The surface that this antibody Fv covers on its target, a DUF1617 family protein, is mostly helical and mixes small and hydrophobic side chains with polar and charged ones. Every structure and verdict here is a model's prediction, not a laboratory measurement.

The target, possibly one domain of the protein: MTKTIELQNADLVPTGNFLAGLKLKGKASRGRTKLIKLLEAKNKEYNEDREEIRDPYFLHDDKGNRVTKDNNYVLKDETKGSDLNKELADLAKEKAVIEFTEYSEKLQALYEALANYDYELSNTDALVYDLLMDELENDFEKEGK

The starting Fv: VH: DVQLQESGPSLVKPSQTLSLTCSVTGDSMNAWYLSWIRKFPGNRLEYMGYVFLSGSTYYNPSLKSRISITRDTSKNQYYLDLNSVTTEDTATYYCANLYYGYWGQGTLVTVSA VL: DIVLTQSPATLSVTPGNSVSLSCRASQSVLTALHWYQQKSHESPRLLIKYAKFRMSGIPSRFSGSGSGTDFTLSINSVETEDFGMYFCQQDFSELVTFGGGTKLEIK

Backbone model:
């Protein structure tokens, strides 16, 4: 049975930073490390997708290099800037699917440690905590009933 | 809590390599997402790059031919190397975790003959 | 590169008055816009994350608003300790960028 976490692309790096700041031991710490590596892989895909969206909008010279003016890339068509911005915003909101089935025991240990974590959460950490816990609850709590 | 502190030379000659160390304490992990930022005279801030938990790096394209960011997990230290410096590289250099807003104290590096 | 343009470059104010500082992005950064204070000889101090979320320990007279391309940092009833430089920073793009800063000084 496939186990997954779904996060918006924009939440990949904040989730990795949140996880890295946790004080964990044993299997929970190993689970945190595995999840961070999975998030890094998805973030690399996200960055590649961003560049694939951006590149066709920019003016290129005869050698295929992007043209710059005042340290900014030049759009082929200035009227398309809002279209580019919308595509990038839409990509940021798309869900990345992080599969962790082969690490299920480690991520269950992580989930249990997070559920009992004695840690004050800033507003931004609290948002990431809620997102991540909702996903982990779907995988570990809802199967039982 | 996490504390960051930059260390290294305060004076470097043109054409040399600028090498700095960021020491991290209070961290329960050996590896952190860590960034280097510099502040030029006149208060302009420039993002230089990061090293991620896996050792993966990102560099500002304007610096990528000259910059290297590395880490030593056994010492919980992070390193910045900037090659072929000029007087325009004179700045205060910071290491930081930008997500939490943890910044070192900064270290002024002057590039001068 | 996403350029952040801060205005005004310098803002002179008498303590007790309220001010607003502007940051405008060259393209949408959604809400990935953050505010810092930096006083002379100090490290940057993160005030506001994600446009509007005040960091722990930051006085309630600081507030942020905006999304997309236009962002505002407001300081209600400026105190003498508030004078210094203020920067916006975005991390919507992989290349992080900072605004040029607004110097808040005593009138």
């Amino acid at each position: 049975m496939t186990k997954t976490i779904e996060l918006q692309n924009a939440d990949l790096v904040p989730t990795g930073n949140f996880l890295a700041g946790l004080k964990l031991k044993g299997k929970a710490s190993r689970g945190r490390t595995k999840l961070i590596k999975l998030l890094e892989a998805k973030n690399k895909e996200y960055n590649e997708d961003r560049e694939e969206i951006r590149d066709p909008y920019f003016l290129h010279d005869d050698k295929g290099n992007r043209v710059t003016k005042d340290n900014n890339y030049v759009l082929k068509d200035e009227t398309k800037g809002s279209d580019l911005n919308k595509e990038l915003a839409d990509l940021a909101k798309e869900k990345a699917v992080i599969e962790f089935t082969e690490y299920s025991e480690k991520l269950q240990a992580l989930y249990e440690a997070l559920a009992n974590y004695d840690y004050e959460l800033s507003n931004t950490d609290a948002l990431v905590y809620d997102l991540l816990m909702d996903e982990l609850e779907n995988d570990f709590e809802k199967e039982g009933k | 809590d996490v504390q960051l502190q930059e260390s290294g030379p305060s004076l470097v000659k043109p054409s040399q390599t600028l090498s700095l160390t960021c020491s991290v304490t209070g961290d329960s992990m050996n590896a952190w997402y860590l960034s280097w930022i510099r502040k030029f005279p006149g208060n302009r801030l420039e993002y230089m790059g990061y090293v991620f938990l896996s050792g993966s790096t990102y560099y500002n394209p304007s610096l990528k031919s000259r910059i290297s960011i590395t880490r030593d997990t056994s010492k919980n230290q992070y390193y910045l190397d900037l090659n072929s410096v000029t007087t325009e590289d004179t700045a205060t250099y910071y290491c930081a975790n930008l997500y939490y807003g943890y910044w070192g104290q900064g270290t002024l590096v002057t590039v001068s003959a | 590169d996403i350029v952040l343009t801060q205005s005004p470059a310098t803002l002179s104010v008498t303590p007790g008055n309220s001010v607003s500082l502007s940051c405008r992005a060259s393209q949408s950064v959604l809400t990935a816009l953050h505010w810092y204070q930096q006083k002379s000889h100090e490290s940057p101090r993160l005030l506001i994350k994600y446009a509007k979320f005040r960091m722990s320990g930051i006085p309630s007279r600081f507030s942020g608003s905006g999304s997309g391309t236009d962002f505002t940092l407001s300081i209600n009833s400026v105190e003498t300790e508030d004078f210094g430089m203020y920067f916006c920073q975005q991390d919507f793009s992989e290349l992080v960028t900072f605004g040029g800063g607004t110097k808040l000084e005593i009138k």

Numbering runs sequentially along each chain. Binder residues carry VH or VL, and all others belong to the target. Each variant is built on and compared with the parent sequence, the best design up to that point.

Is VH Tyr33→Phe + VH Tyr99→Thr + VL Glu94→Gln bad news for predicted binding? Yes, very bad news. In the parent sequence, VH Tyr33 rests against target Val13, VL Glu94 hydrogen-bonds to Asn47, and VH Tyr99, in CDR-H3, lies against Pro14 and Asn17 while hydrogen-bonding to Asp125. The variant cannot be placed reliably on the target. Threonine is probably too short to do the tyrosine's job, but any of the substitutions could contribute.

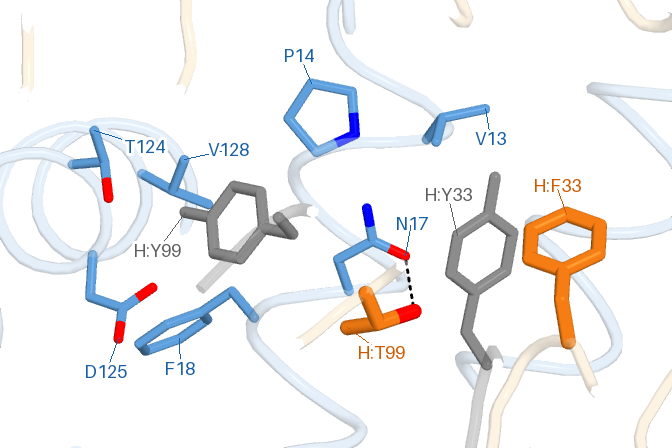
VH Tyr99→Thr and VH Tyr33→Phe near target Val13, Pro14, Asn17 and Asp125, with old side chains gray, new ones orange and target residues blue. The close-ups each come from a single predicted structure, whose polar contacts are dashed; the text follows the consensus of the predictions, so the two can differ.

Would I regret ordering VH Tyr99→Leu + VH Tyr100→Trp + VL Glu94→Gln? Probably, since predicted binding gets much worse. VH Tyr100 normally touches target Asp125 and hydrogen-bonds to the backbone of Asn17. Tryptophan changes the bulk and donor position there, while leucine cannot reproduce the hydrogen bond of VH Tyr99. Again no dependable pose emerges, and with VL Glu94 also changed, the cause cannot be pinned to CDR-H3.

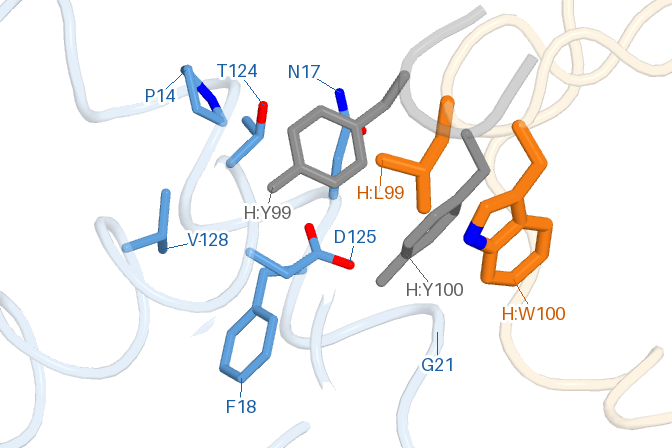
VH Tyr99→Leu and VH Tyr100→Trp beside target Pro14, Asn17 and Asp125.

How, does VH Trp32→Gln + VL Tyr50→Val change binding? It severely erodes predicted binding. In the parent sequence, VH Trp32 in CDR-H1 only grazes target Ala20, and VL Tyr50 in CDR-L2 leans on Thr124. The variant has no trustworthy pose. Removing two aromatic rings may cost shape complementarity, though such modest contacts do not explain so large a drop.

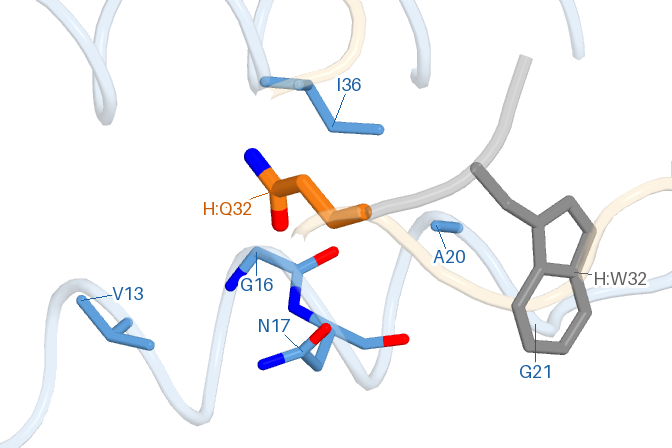
VH Trp32→Gln among target Val13, Gly16, Asn17, Ala20 and Ile36.

With VH Tyr33→Asp + VH Phe52→Leu, is binding tightened or loosened? Tightened, by the look of the prediction. VH Asp33 trades the tyrosine's contact with target Val13 for a hydrogen bond to Asn17, whose amide is a natural donor to a carboxylate. VH Leu52, in CDR-H2, stays against Glu40 as the phenylalanine did. Elsewhere, VH Trp32 reaches Leu39, VL Arg54 gains a backbone hydrogen bond to Asn123, and VH Met29 leaves target Arg32. The bond to Asn17 is a plausible source of the gain, though neither substitution is tested alone. Both enter the parent sequence.

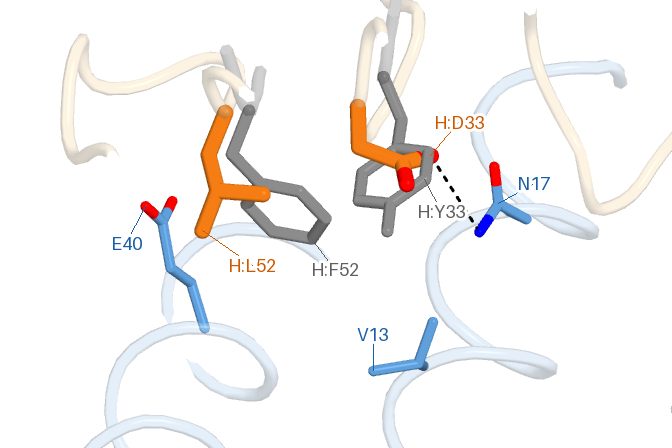
VH Tyr33→Asp and VH Phe52→Leu with target Val13, Asn17 and Glu40.

What is the expected effect of VH Ala31→Val + VH Trp32→Tyr? It is expected to enhance binding. VH Trp32 by now spreads across target Val13, Gly16, Asn17, Ile36, Leu39 and Glu40. Tyrosine covers nearly the same patch, giving up Leu39 and adding Ala20, so the smaller ring may fit better over these helices. VH Val31 makes no lasting contact, where alanine brushed Ala20, although an indirect effect on the loop is possible. VH Tyr100 also gains a hydrogen bond to Asp125, and VH Ser62 meets Asn71. Both substitutions are carried forward.

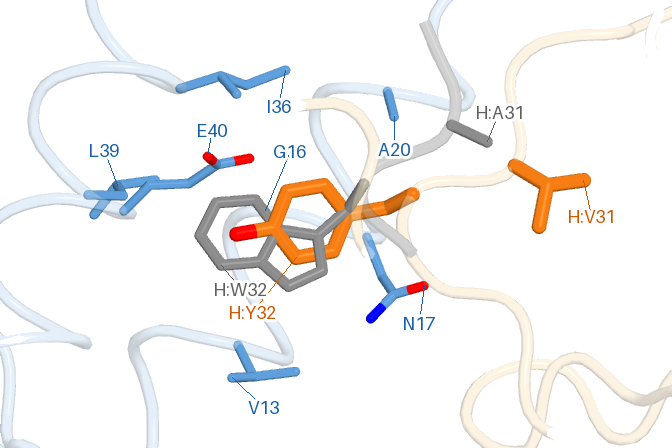
VH Trp32→Tyr and VH Ala31→Val near target Gly16, Asn17, Ala20, Ile36 and Glu40.

Does VH Tyr99→Lys + VL Leu30→Val spell bad news for binding? Yes, the predicted loss is large. Lysine might seem a good partner for target Asp125, but it lacks the flat ring that lies against Pro14 and Asn17. Valine shortens the CDR-L1 side chain that reaches Ala89 and Lys93. The model finds no convincing placement, and either change could be responsible.

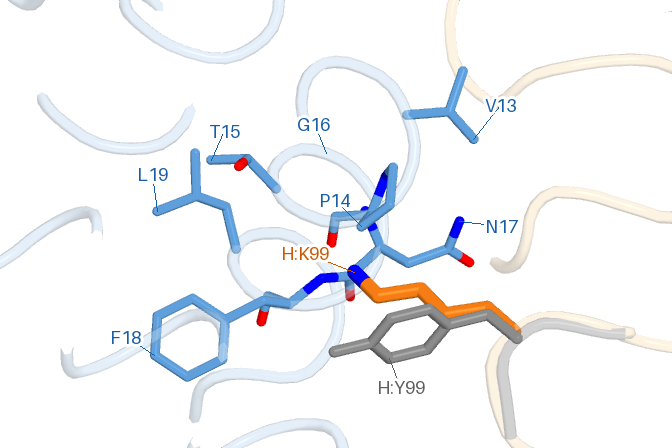
VH Tyr99→Lys, with the variant laid onto the earlier design's pose, near target Pro14, Gly16 and Asn17.

Is VH Asn30→Arg + VH Leu52→Arg + VH Tyr100→Arg an order I would regret? No, it improves predicted binding. VH Arg100 replaces the tyrosine's hydrogen bond to target Asp125 with a salt bridge and also bonds to the backbone of Asn17, a double role that suits a long, positive hydrogen-bond donor. Where VH Asn30 skimmed Ala20 and Gly21, arginine settles against Ala20 with a backbone-to-backbone hydrogen bond, despite the like charge of target Arg32 nearby. VH Arg52 exchanges a faint contact with Glu40 for one with Val13, and VH Tyr32 gains a hydrogen bond to Glu40. The salt bridge is an appealing explanation, but the credit belongs to the set, and all three join the parent sequence.

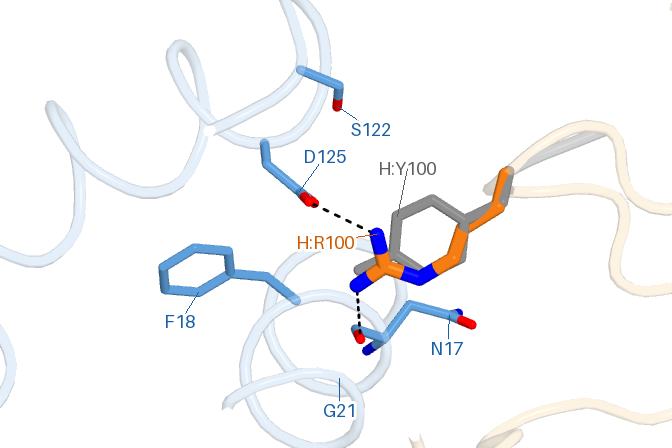
VH Tyr100→Arg with target Asn17, Phe18, Gly21 and Asp125.

What, briefly, does VH Ser28→Trp + VH Tyr32→Thr do to binding? It erodes it badly in the prediction. VH Thr32 hydrogen-bonds to target Asn17 and touches Ala20, but loses Gly16, Ile36 and Glu40, suggesting that a new polar bond does not make up for the ring's coverage. VH Trp28 finds no stable partner, where serine grazed Lys23. VL Phe53 gains Thr124, but the backbone hydrogen bonds of VL Ser28 to Asn85 and VL Arg54 to Asn123 disappear.

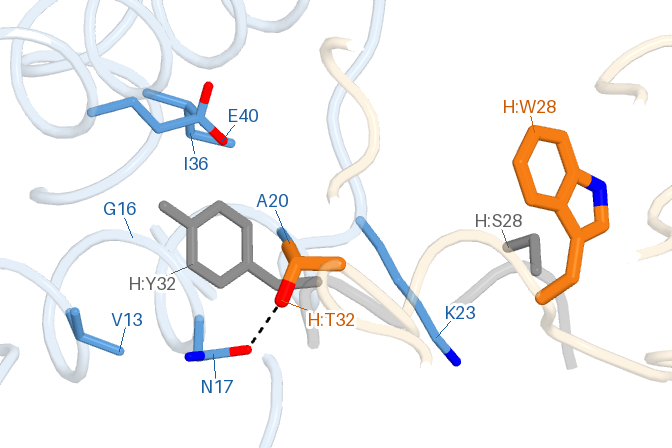
VH Tyr32→Thr and VH Ser28→Trp near target Asn17, Ala20, Lys23, Ile36 and Glu40.

Does VH Tyr99→His + VH Arg100→Pro tighten or loosen binding? It loosens it greatly, going by the prediction, and leaves the pose uncertain. Both parent residues engage target Asn17 and Asp125, and VH Tyr99 also touches Pro14 and Thr124. Histidine keeps a ring but has less reach. Proline can form neither the arginine's salt bridge nor its hydrogen bond, and may distort CDR-H3.

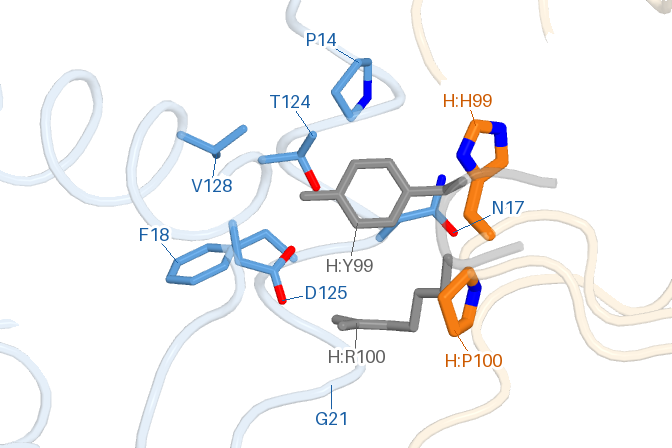
VH Tyr99→His and VH Arg100→Pro beside target Pro14, Asn17, Thr124 and Asp125.

What effect should be expected from VH Tyr32→Asn + VL Ser28→Tyr + VL Ser56→Thr? It is expected to diminish binding sharply. VH Asn32 keeps only target Asn17 and Ala20 from the tyrosine's patch. VL Tyr28 retains the backbone hydrogen bond to Asn85 and adds contact with that residue and Ala89, while VL Thr56 brushes Ser122, where serine had no regular partner. Meanwhile VH Arg52 loses Val13, VH Asn97 its hydrogen bond to Asn17, and VL Phe92 its contact with Ala89. The shortened VH 32 side chain is the likeliest cause.

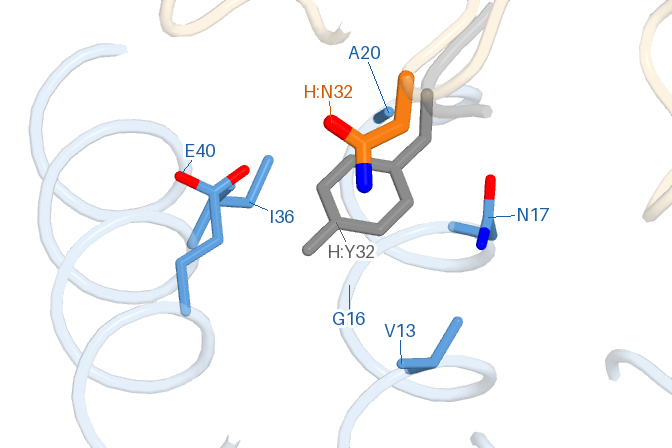
VH Tyr32→Asn with target Gly16, Asn17, Ala20, Ile36 and Glu40.

Is VH Tyr99→Lys + VL Arg54→Ser bad news for the modelled binding? Yes, it is far weaker, with no credible pose. Serine could in principle keep the backbone hydrogen bond that VL Arg54 makes to target Asn123. Lysine at VH 99 has now fared poorly alongside two different substitutions, which suggests that a positive charge cannot stand in for the tyrosine's ring and hydroxyl.

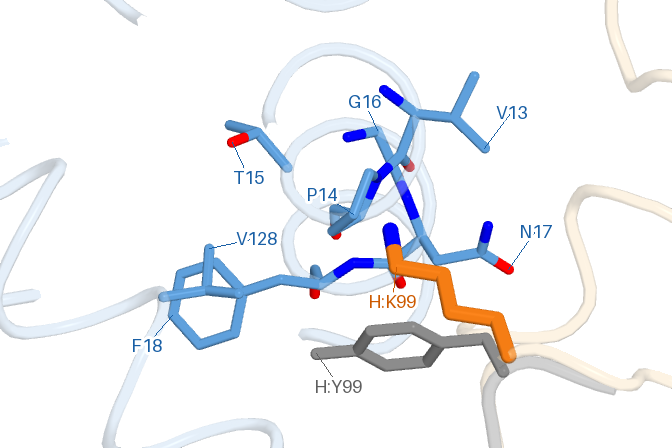
VH Tyr99→Lys, with the variant laid onto the earlier design's pose, near target Val13, Pro14, Asn17 and Val128.

Would ordering VL Gln27→Glu + VL Phe92→Leu + VL Ser93→Arg be cause for regret? Probably, as predicted binding falls steeply. In the parent sequence, VL Gln27 touches and hydrogen-bonds to target Asn85. VL Phe92, in CDR-L3, covers Leu88 and Ala89 and makes a backbone hydrogen bond to Arg50, which VL Ser93 grazes. None of the replacements holds a contact. The binder shifts, and VL Ser28 loses Asn85 while VH Arg52 loses Val13. Leucine offers less surface, glutamate lacks the amide donor, and arginine may be repelled by target Arg50, but these effects cannot be separated.

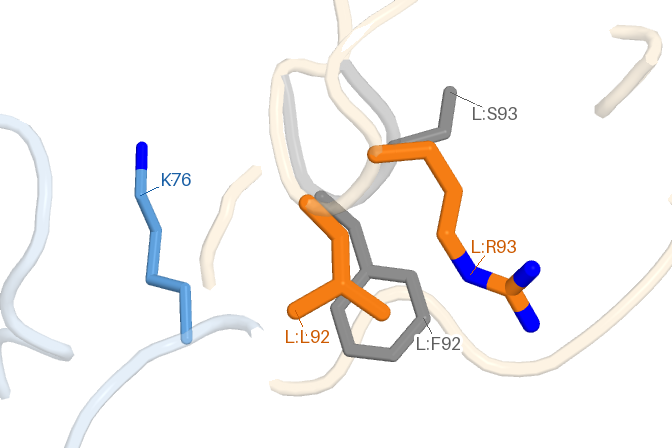
VL Phe92→Leu and VL Ser93→Arg, with the old binder laid onto the new pose and target Lys76 drawn.

In short, how does VH Arg30→Phe + VH Tyr32→Val + VH Arg52→His change binding? It erodes modelled binding heavily. VH Phe30 touches target Ala20 and Arg32, removing the like-charge pairing but losing the backbone hydrogen bond. VH Val32 keeps Asn17, Ala20 and Ile36, but not Gly16 or Glu40, and VH His52 moves from Val13 to Glu40. The pose shifts, bringing CDR-H2 and its surroundings onto Ile36, Lys37 and Lys44. Those gains apparently fail to offset the lost hydrogen bonds from VH Asp33 and VH Asn97 to Asn17, and from VH Ser54 to Glu40.

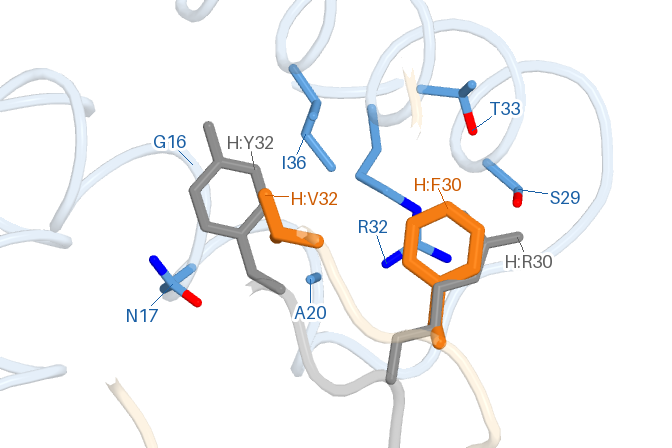
VH Tyr32→Val and VH Arg30→Phe near target Asn17, Ala20, Arg32 and Ile36.

With VH Tyr32→Ile + VH Tyr99→Ser, is the grip tighter or looser? Far looser, according to the model, which cannot settle on a pose. Both tyrosines touch target Asn17, one hydrogen-bonding to Glu40 and the other to Asp125. Isoleucine is hydrophobic but not flat, and serine keeps a hydroxyl without the reach, so probably neither fills the space left behind.

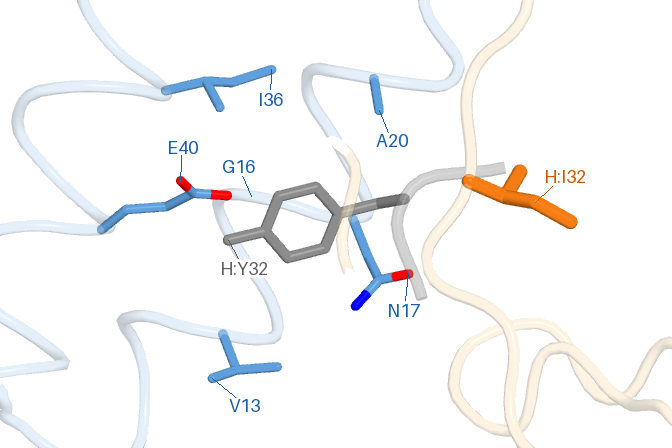
VH Tyr32→Ile, with the variant laid onto the earlier design's pose, near target Gly16, Asn17, Ala20, Ile36 and Glu40.

What is VH Tyr32→Phe + VH Arg52→Phe expected to do to binding? It is expected to have little or no effect. VH Phe32 loses target Ala20 and the hydrogen bond to Glu40, but still covers Gly16, Asn17, Ile36 and Glu40 and adds Val13. VH Phe52 moves from Val13 to Glu40 and Asn43, and VH Leu53 gains Ile36. The ring at VH 32 seems to matter more than its hydroxyl, although these new contacts could mask a loss. The parent sequence stays unchanged.

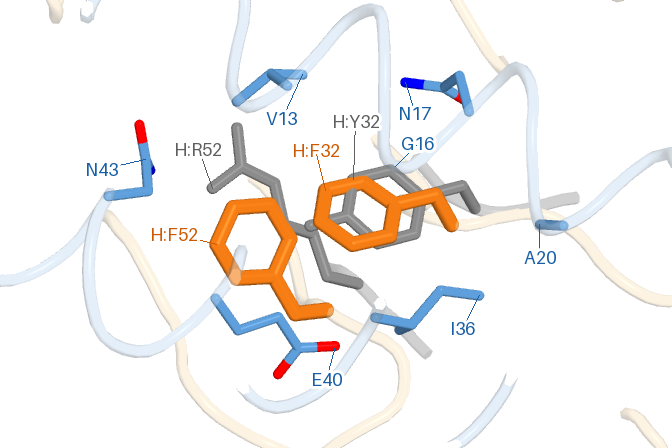
VH Tyr32→Phe and VH Arg52→Phe with target Val13, Ile36, Glu40 and Asn43.

The best design overall therefore differs from the start by VH Asn30→Arg + VH Ala31→Val + VH Trp32→Tyr + VH Tyr33→Asp + VH Phe52→Arg + VH Tyr100→Arg. It is predicted to bind far better than the start, with a confidently modelled interface.

Its sequence: VH: DVQLQESGPSLVKPSQTLSLTCSVTGDSMRVYDLSWIRKFPGNRLEYMGYVRLSGSTYYNPSLKSRISITRDTSKNQYYLDLNSVTTEDTATYYCANLYRGYWGQGTLVTVSA VL: DIVLTQSPATLSVTPGNSVSLSCRASQSVLTALHWYQQKSHESPRLLIKYAKFRMSGIPSRFSGSGSGTDFTLSINSVETEDFGMYFCQQDFSELVTFGGGTKLEIK

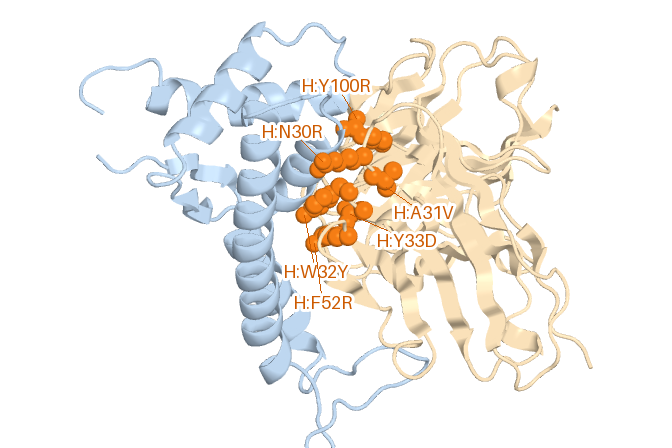
The whole final complex, with the target pale blue, the binder pale orange and side chains that differ from the start as orange spheres.

The predictions favor a binder that surrounds target Asn17 and engages Asp125: tyrosine at VH 99, arginine at VH 100 for the salt bridge, and hydrogen-bonding partners for Asn17 in VH Asp33 and VH Asn97. They favor an aromatic ring at VH 32, tyrosine or phenylalanine, across the patch from Gly16 to Ile36 and Glu40, with VH Arg30 holding Ala20 and VH Ser54 bonding to Glu40. VH 52 looks more tolerant, accepting phenylalanine, leucine or arginine. On VL, they favor keeping the amide of Gln27 at target Asn85 and the hydrophobic Leu30 and Phe92 around target Leu88 and Ala89.

The changes to avoid are replacing VH Tyr99, putting a non-aromatic side chain at VH 32, and altering those VL contacts together. Every such variant is predicted to bind far worse, though each carries several substitutions, so these lessons rest on patterns and not on isolated tests.